# Side-chain chemistry of a minibinder against an ACT domain-containing protein

A surface rich in arginine poses a mixed chemical problem: each side chain ends in a well-hydrated positive charge, yet carries that charge on a flexible, partly nonpolar stem. The site considered here, on an ACT domain-containing protein from Actinomycetes, sets such residues among small polar and hydrophobic ones in helices and loops. The binder is a helical miniprotein of 86 residues.

Target sequence: MGAAFHRVEVSVSDPGEMRSLREHLRRVPGVEVTQIPGTPADGELGVWDVLQVVAAGSGALAVAARSLPAFIRSRRSNVSVTVETTNRTVTITVDNVDDAMPIVEKALDA

Starting binder sequence: SNELVDEVVDLISEFYPEEMGNEEIREELRENIEEAREEYDDPLLFVINVMAHIENVFEYHLGEIILDDEKVEALMEKIREAAEAN

Computed backbone of the complex, before any changes:
């Protein structure tokens, strides 16, 4: 892994919220956000797109991750956001933020 | 405090005067900003949360609205400066 780029994949439980999540994340300074078409796993049909979040350093990714509870809390319905790193996949909900965020932040430091 | 919240509401009204003329939008955003002020000490996270509420509240009351990127960036910069000053 080079120190020049860091990336995570982010998705949301409700496909109708994908645009809002993309807009939210791209407002974080220092990240670039690209929507990637979803790829079905073996035996599954119909997966949603994911957002690839790329930064030159881990600091911007940490801010992006820390901004996710704000997004979740702003929505009128209960949504969850899934963050996928090389080593971990973490799903964040309004109910588990305190437990989920340290795991996400640790995964970003690895 | 109410002073930062009032300043942020005024800033949003300066950039989105037609939208903020709707009393339901204005009051809902004020409440959201009050909550964000209590939850987020970090100015950057504060402004990101406020922007999330603006988009959510505008969309709910007005339907799908595409906000201009340069205008959003300018608003966010001013809100962040206000938060840093307080």
């Amino acid at each position: 892994m080079g120190a020049a780029f860091h990336r995570v994949e982010v998705s949301v439980s409700d496909p109708g919220e994908m645009r809002s999540l993309r807009e939210h994340l791209r407002r974080v300074p220092g990240v670039e956000v690209t929507q990637i078409p979803g790829t079905p796993a073996d035996g599954e049909l119909g997966v949603w797109d994911v957002l690839q979040v790329v930064a030159a350093g881990s600091g911007a990714l940490a801010v992006a991750a820390r901004s996710l509870p704000a997004f979740i809390r702003s929505r009128r319905s209960n949504v969850s956001v899934t963050v996928e790193t090389t080593n971990r996949t973490v799903t964040i909900t309004v109910d588990n933020v305190d437990d989920a965020m340290p795991i996400v932040e640790k995964a970003l430091d690895a | 405090s109410n002073e930062l919240v009032d300043e942020v509401v005024d800033l949003i009204s300066e950039f989105y005067p037609e939208e903020m003329g709707n009393e339901e939008i204005r009051e809902e955003l004020r409440e959201n900003i009050e909550e964000a002020r209590e939850e987020y000490d970090d100015p950057l996270l504060f402004v990101i949360n406020v922007m999330a509420h603006i988009e959510n509240v505008f969309e709910y009351h007005l339907g799908e609205i595409i906000l201009d990127d340069e205008k959003v960036e300018a608003l966010m910069e001013k809100i962040r400066e206000a938060a840093e000053a307080n």

All structures and effects described here come from computation, not from experiment. Each variant is made from, and compared with, the best binder so far, termed the working design. Mutated positions always belong to the binder.

## 1. Position 67

The predicted effect of L to D at position 67 is to leave target engagement comparable to that of the starting design. Neither leucine nor aspartate makes a lasting contact with the target from this loop position, so the added charge appears to go unused. Leucine is retained.

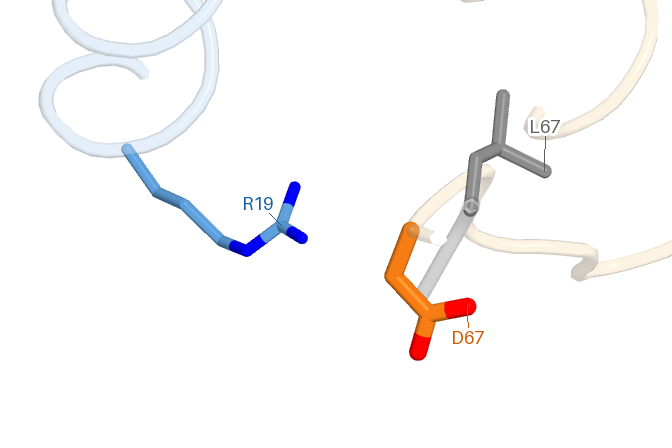
L to D at position 67 near target R19, with the old side chain in gray, the new one in orange and the target residue in blue. The close-ups each come from a single predicted structure, whose polar contacts are dashed; the discussion ignores those that don't recur across predictions.

## 2. Position 27

As a result of E to A at position 27, modelled affinity is neither appreciably gained nor lost. This residue of helix 3 has no steady partner on the target in either form, and the working design is unchanged.

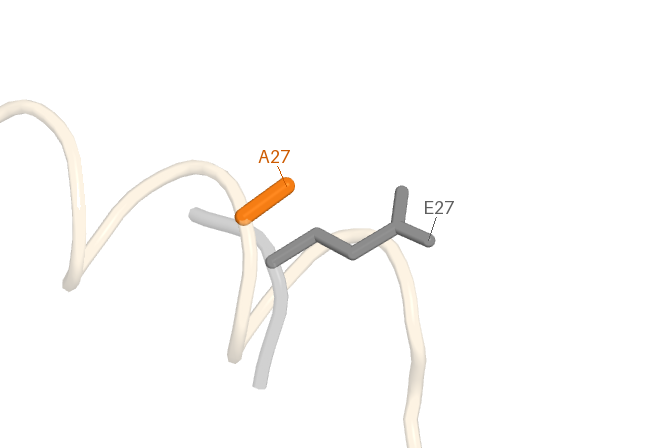
E to A at position 27, with no target residue near enough to be drawn.

## 3. Position 55

Applied to this binder, E to K at position 55 is predicted to be highly detrimental. The glutamate, in helix 4, forms a salt bridge with target R27, whereas the lysine variant cannot be placed reliably on the target. Reversing the charge probably turns attraction into repulsion, and the mutation is discarded.

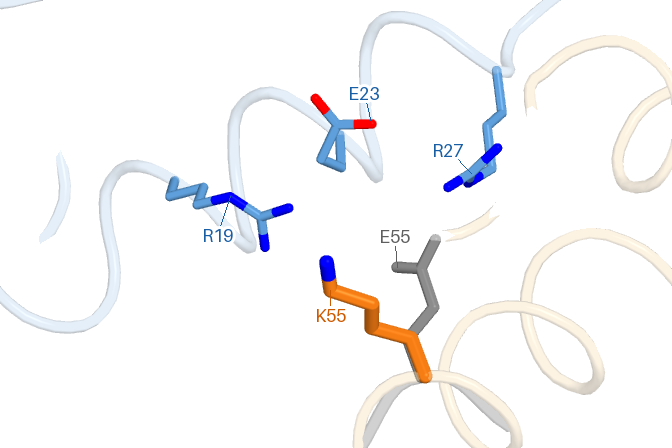
E to K at position 55, overlaid on the earlier design's pose, with target R19, E23 and R27.

## 4. Positions 49 and 55

With N to F at position 49 and E to D at position 55, computed binding improves. Both residues lie in helix 4 and keep their partners: phenylalanine rests against target A70 as asparagine does, and aspartate preserves the salt bridge to target R27. Either the larger nonpolar surface or the shorter acid could be responsible. Both mutations enter the working design.

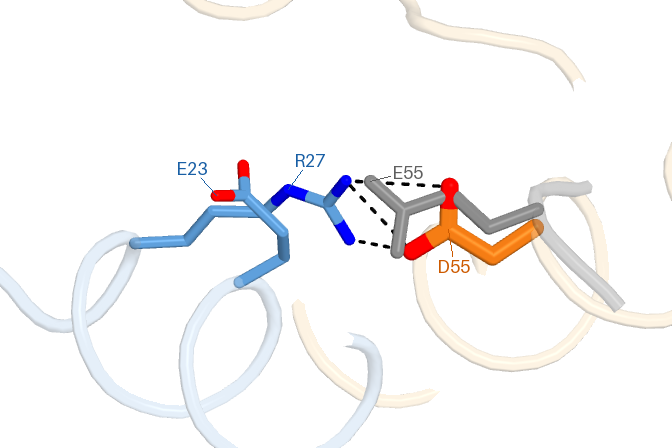
E to D at position 55, with target E23 and R27.

## 5. Position 76

The M to Q mutation at position 76 compromises predicted affinity. Glutamine, like methionine, lies against target R27 from helix 5, but elsewhere binder L45 loses its contact with target S67. In this setting, an amide may cover the arginine stem less well than a thioether does. Methionine stays.

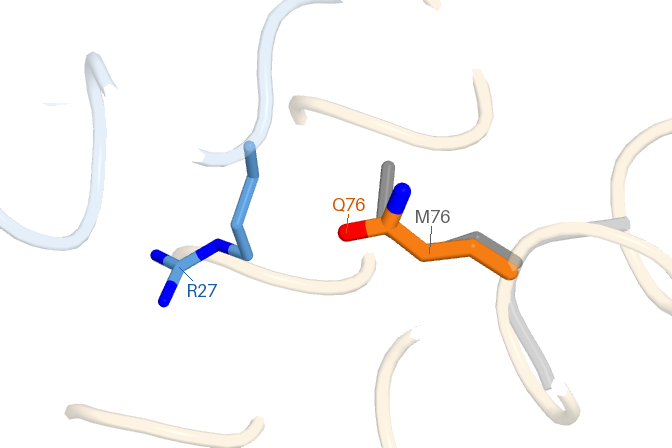
M to Q at position 76, beside target R27.

## 6. Position 55

Between the working design and the variant with D to R at position 55, the better predicted binder is by far the working design. Aspartate pairs with target R27, while arginine leaves the complex without a dependable arrangement. Together with the lysine result, this suggests that the target repels positive charge here.

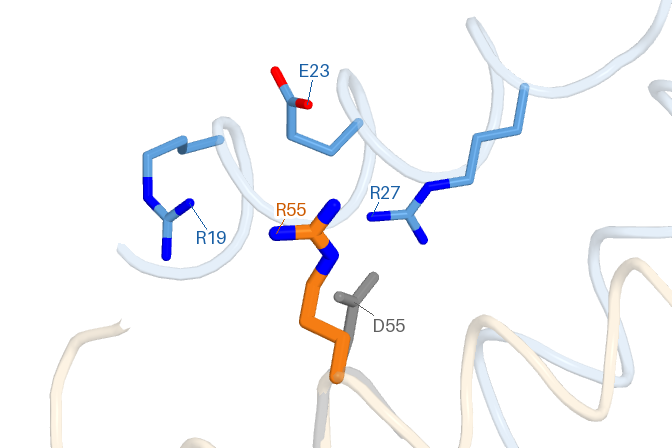
D to R at position 55, overlaid on the earlier design's pose, with target R19, E23 and R27.

## 7. Position 28

The computed effect of E to M at position 28 is a large reduction in target engagement. Glutamate reaches from helix 3 to form a salt bridge with target R76, and methionine finds no stable contact in its place. The ion pair thus appears to be an important anchor, and glutamate is kept.

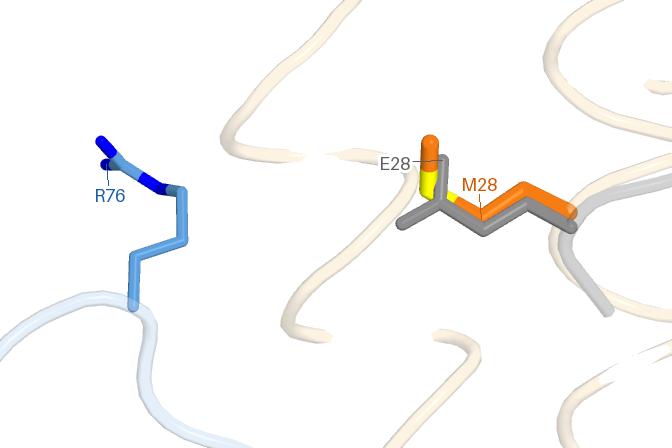
E to M at position 28, with target R76.

## 8. Position 48

As a result of I to V at position 48, much of the predicted affinity is lost. From helix 4, isoleucine only grazes target H24, V28, V63 and S67, and the shorter valine no longer reaches either target valine. Such light contacts would hardly foretell so large a penalty, but the mutation may leave a hydrophobic recess underfilled. It is not adopted.

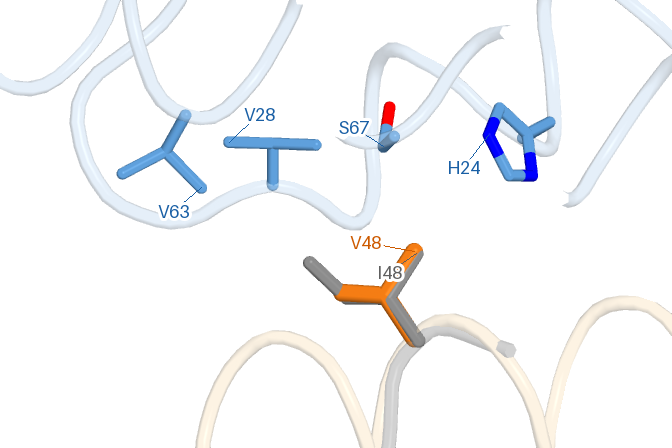
I to V at position 48, among target H24, V28, V63 and S67.

## 9. Positions 44, 49, 59 and 76

Applied together, L to V at position 44, F to Q at 49, E to R at 59 and M to F at 76 are predicted to be severely detrimental. In the working design, binder L44 meets target P29 and V63, F49 covers target A70, E59 pairs with target R75, and M76 leans on target R27. The variant has no well-defined binding mode and is set aside. Charge reversal at 59 is a plausible cause, though it cannot be separated from the other changes.

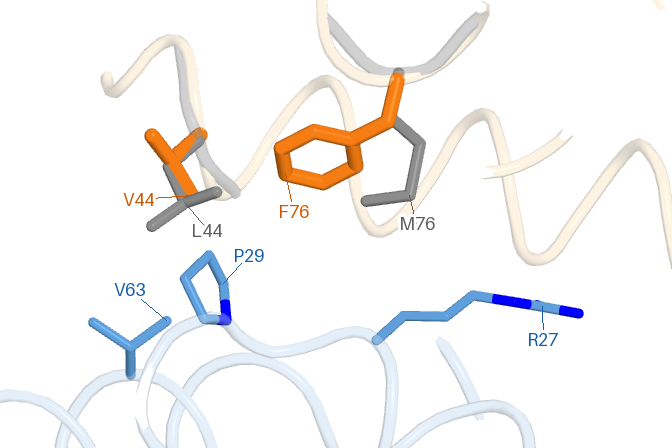
L to V at position 44 and M to F at 76, overlaid on the earlier design's pose, with target R27, P29 and V63.

## 10. Positions 56 and 60

With N to H at position 56 and Y to R at position 60, modelled binding suffers greatly. Histidine keeps the hydrogen bond from helix 4 to the backbone of target S74 and extends its packing to target R75 and R76. Arginine lies against target R76 as tyrosine does, but brings like charges together, and binder E59 loses its salt bridge to target R75. These electrostatic costs probably outweigh the added packing. Neither mutation is kept.

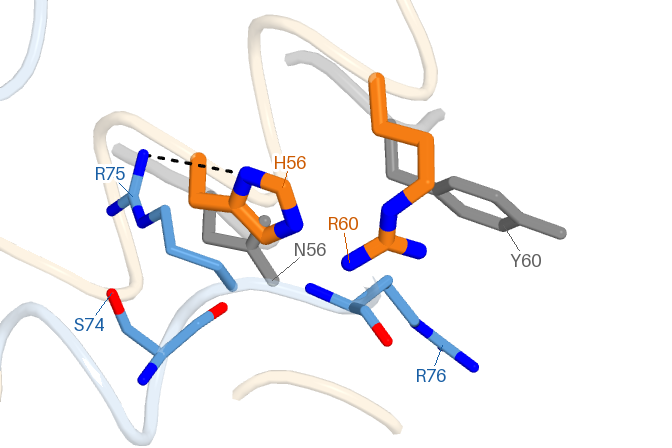
N to H at position 56 and Y to R at 60, with target S74, R75 and R76.

## 11. Position 62

The L to S mutation at position 62 boosts predicted affinity. Neither side chain at this helix 4 position holds a contact with the target, although binder V72 now settles against target R27. Any benefit is presumably indirect, as the local contacts do not explain it. Serine joins the working design.

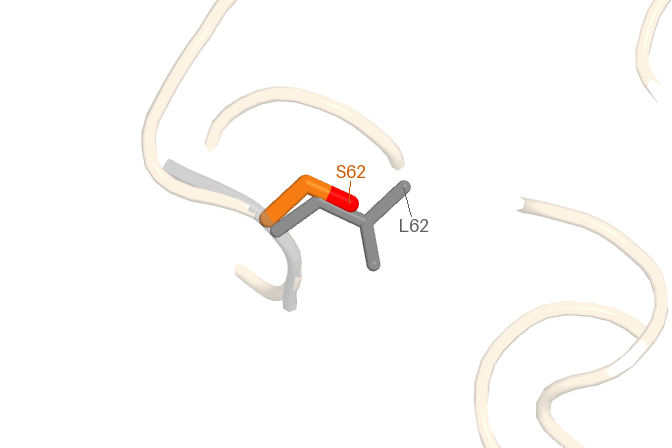
L to S at position 62, with no target residue near enough to be drawn.

## 12. Positions 55, 59, 60 and 65

This variant carries D to E at position 55, E to L at 59, Y to Q at 60 and I to L at 65. Of the two designs, the working design is expected to bind far better, and it stands. Its D55 and E59 pair with target R27 and R75 respectively, its Y60 contacts target R76, and its loop residue I65 brushes target R19. The variant's placement is too uncertain to assign contacts. Because the starting design accommodates glutamate at 55, suspicion falls mainly on the changes at 59 and 60.

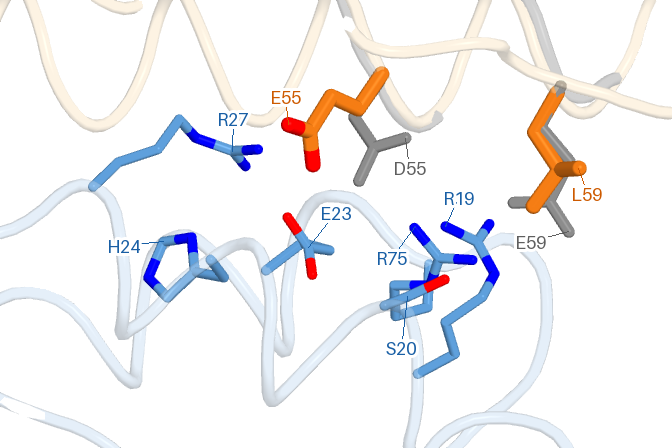
D to E at position 55 and E to L at 59, overlaid on the earlier design's pose, with target residues including R19, R27 and R75.

## 13. Position 76

The effect of M to Q at position 76, now alongside binder S62, is sharply reduced engagement in the model. Glutamine exchanges methionine's packing against target R27 for a hydrogen bond to that residue's backbone, and binder M51 also loses contact with the same arginine. Here the new bond seems insufficient to repay the lost packing, so methionine remains.

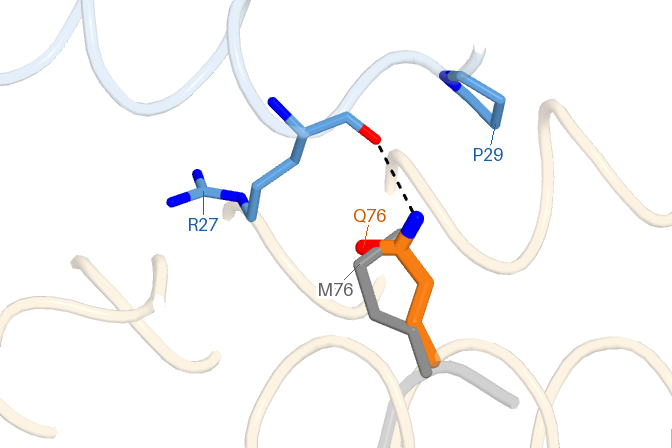
M to Q at position 76, with target R27 and P29.

## 14. Positions 49 and 52

As a result of F to W at position 49 and A to Q at position 52, computed affinity falls. Tryptophan maintains the contact with target A70. Whereas alanine only skims the target from helix 4, glutamine presses against target H24 and F71 and forms hydrogen bonds with target R27 and S74. Binder Y40 and N56 also gain hydrogen bonds.

However, binder E59 loses its salt bridge to target R75, and binder N56 and V72 no longer pack against target S74 and R27 respectively. The added bulk may displace more valuable interactions than it creates, and the pair is not carried forward.

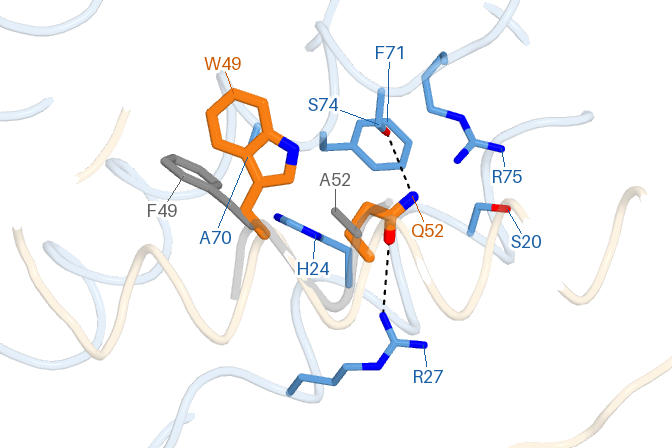
A to Q at position 52 and F to W at 49, with target residues including H24, R27, A70, F71 and S74.

## 15. Positions 28, 49, 57 and 72

In combination, E to Y at position 28, F to L at 49, V to Q at 57 and V to W at 72 are predicted to be strongly detrimental. Leucine and tryptophan preserve contacts with target A70 and R27 respectively, and glutamine turns a faint contact with target R76 into a hydrogen bond. Tyrosine, however, forfeits the salt bridge to target R76 and scarcely reaches target S74, while binder D55 and E59 lose their salt bridges too. Contacts gained elsewhere apparently cannot replace these ion pairs, and the variant is dropped.

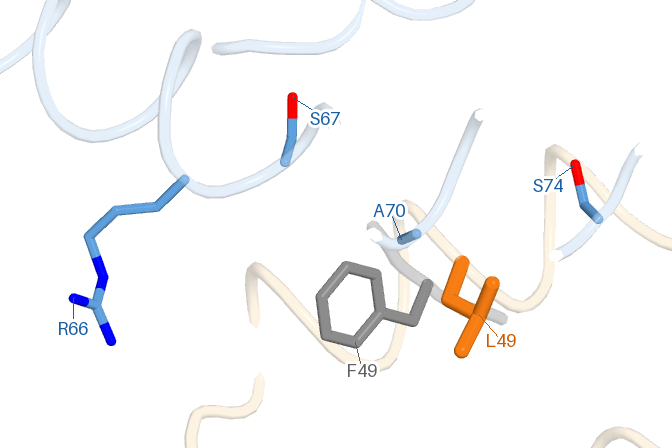
F to L at position 49, with target R66, S67, A70 and S74.

## 16. Position 48

With I to L at position 48, predicted binding improves. Isoleucine in the current working design packs against target V28, while leucine also engages target R27 and S67. Leucine branches farther from the backbone than isoleucine or valine, so the results for all three suggest that nonpolar reach matters here. Leucine is adopted.

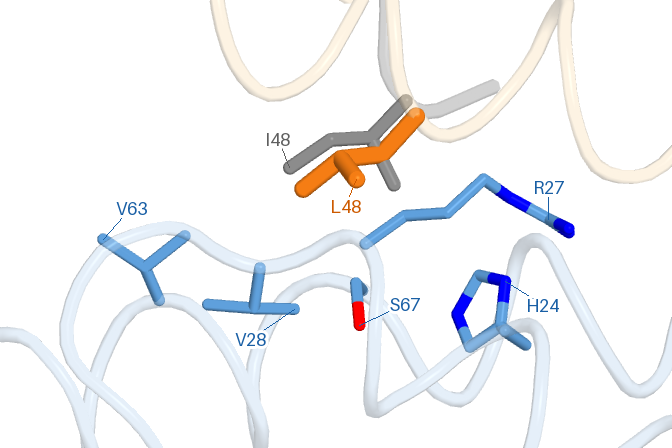
I to L at position 48, among target H24, R27, V28, V63 and S67.

## 17. Positions 47, 49, 56 and 76

The mutations V to A at position 47, F to S at 49, N to S at 56 and M to Q at 76 together raise modelled affinity. Position 47, in helix 4, has no persistent target contact before or after. Serine at 49 retains only a trace of the contact with target A70, serine at 56 preserves the packing and backbone hydrogen bond with target S74, and glutamine again trades packing for a bond to the backbone of target R27.

Elsewhere, binder E39 gains contact with target R73 and binder Y40 bonds to the backbones of target R66 and A70, while binder D69 loses its salt bridge to target R26. Smaller side chains may let the binder seat more closely, but no single mutation can be credited, particularly as glutamine at 76 is unfavorable alone in earlier backgrounds. All four are kept.

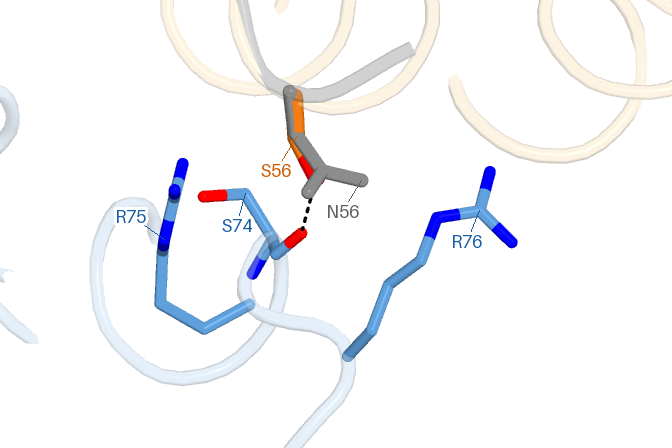
N to S at position 56, with target S74, R75 and R76.

## The final design and the preferences of the site

Variant 17 is the best design overall. It is predicted to bind far better than the starting design, through a confidently modelled interface.

Final binder sequence: SNELVDEVVDLISEFYPEEMGNEEIREELRENIEEAREEYDDPLLFALSVMAHIDSVFEYHSGEIILDDEKVEALQEKIREAAEAN

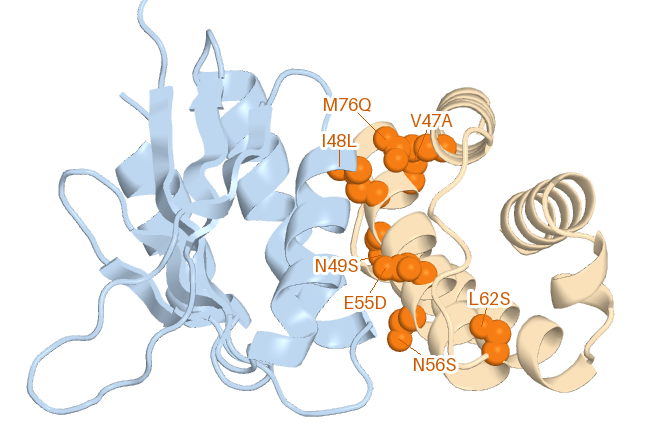
The final complex, with the target in pale blue, the binder in pale orange and side chains that differ from the start as orange spheres.

The predictions favor acidic side chains at binder positions 28, 55 and 59. In the final model, E28 pairs with target R76, D55 with target R19 rather than its earlier partner R27, and E59 with target R19 and R75. Binder E39 adds a salt bridge to target R73. The evidence is firmest for 28 and 55, since 59 is changed only in combination.

They also favor nonpolar packing along helix 4, where binder L44, L45 and L48 cover the patch around target V28, V63 and S67, with leucine the best residue tried at 48. Binder M51 and V72 lie against target R27, and binder Y60 against target R76. Binder Y40, S56 and Q76 supply hydrogen bonds to the target backbone, although methionine is preferred at 76 whenever that position alone is varied. Position 49 accommodates either phenylalanine or serine, depending on its companions.

The changes to avoid, by these predictions, are positive charge facing the target's arginines, removal of the paired acids, a shorter side chain at 48, and added bulk that gains contacts at the expense of salt bridges.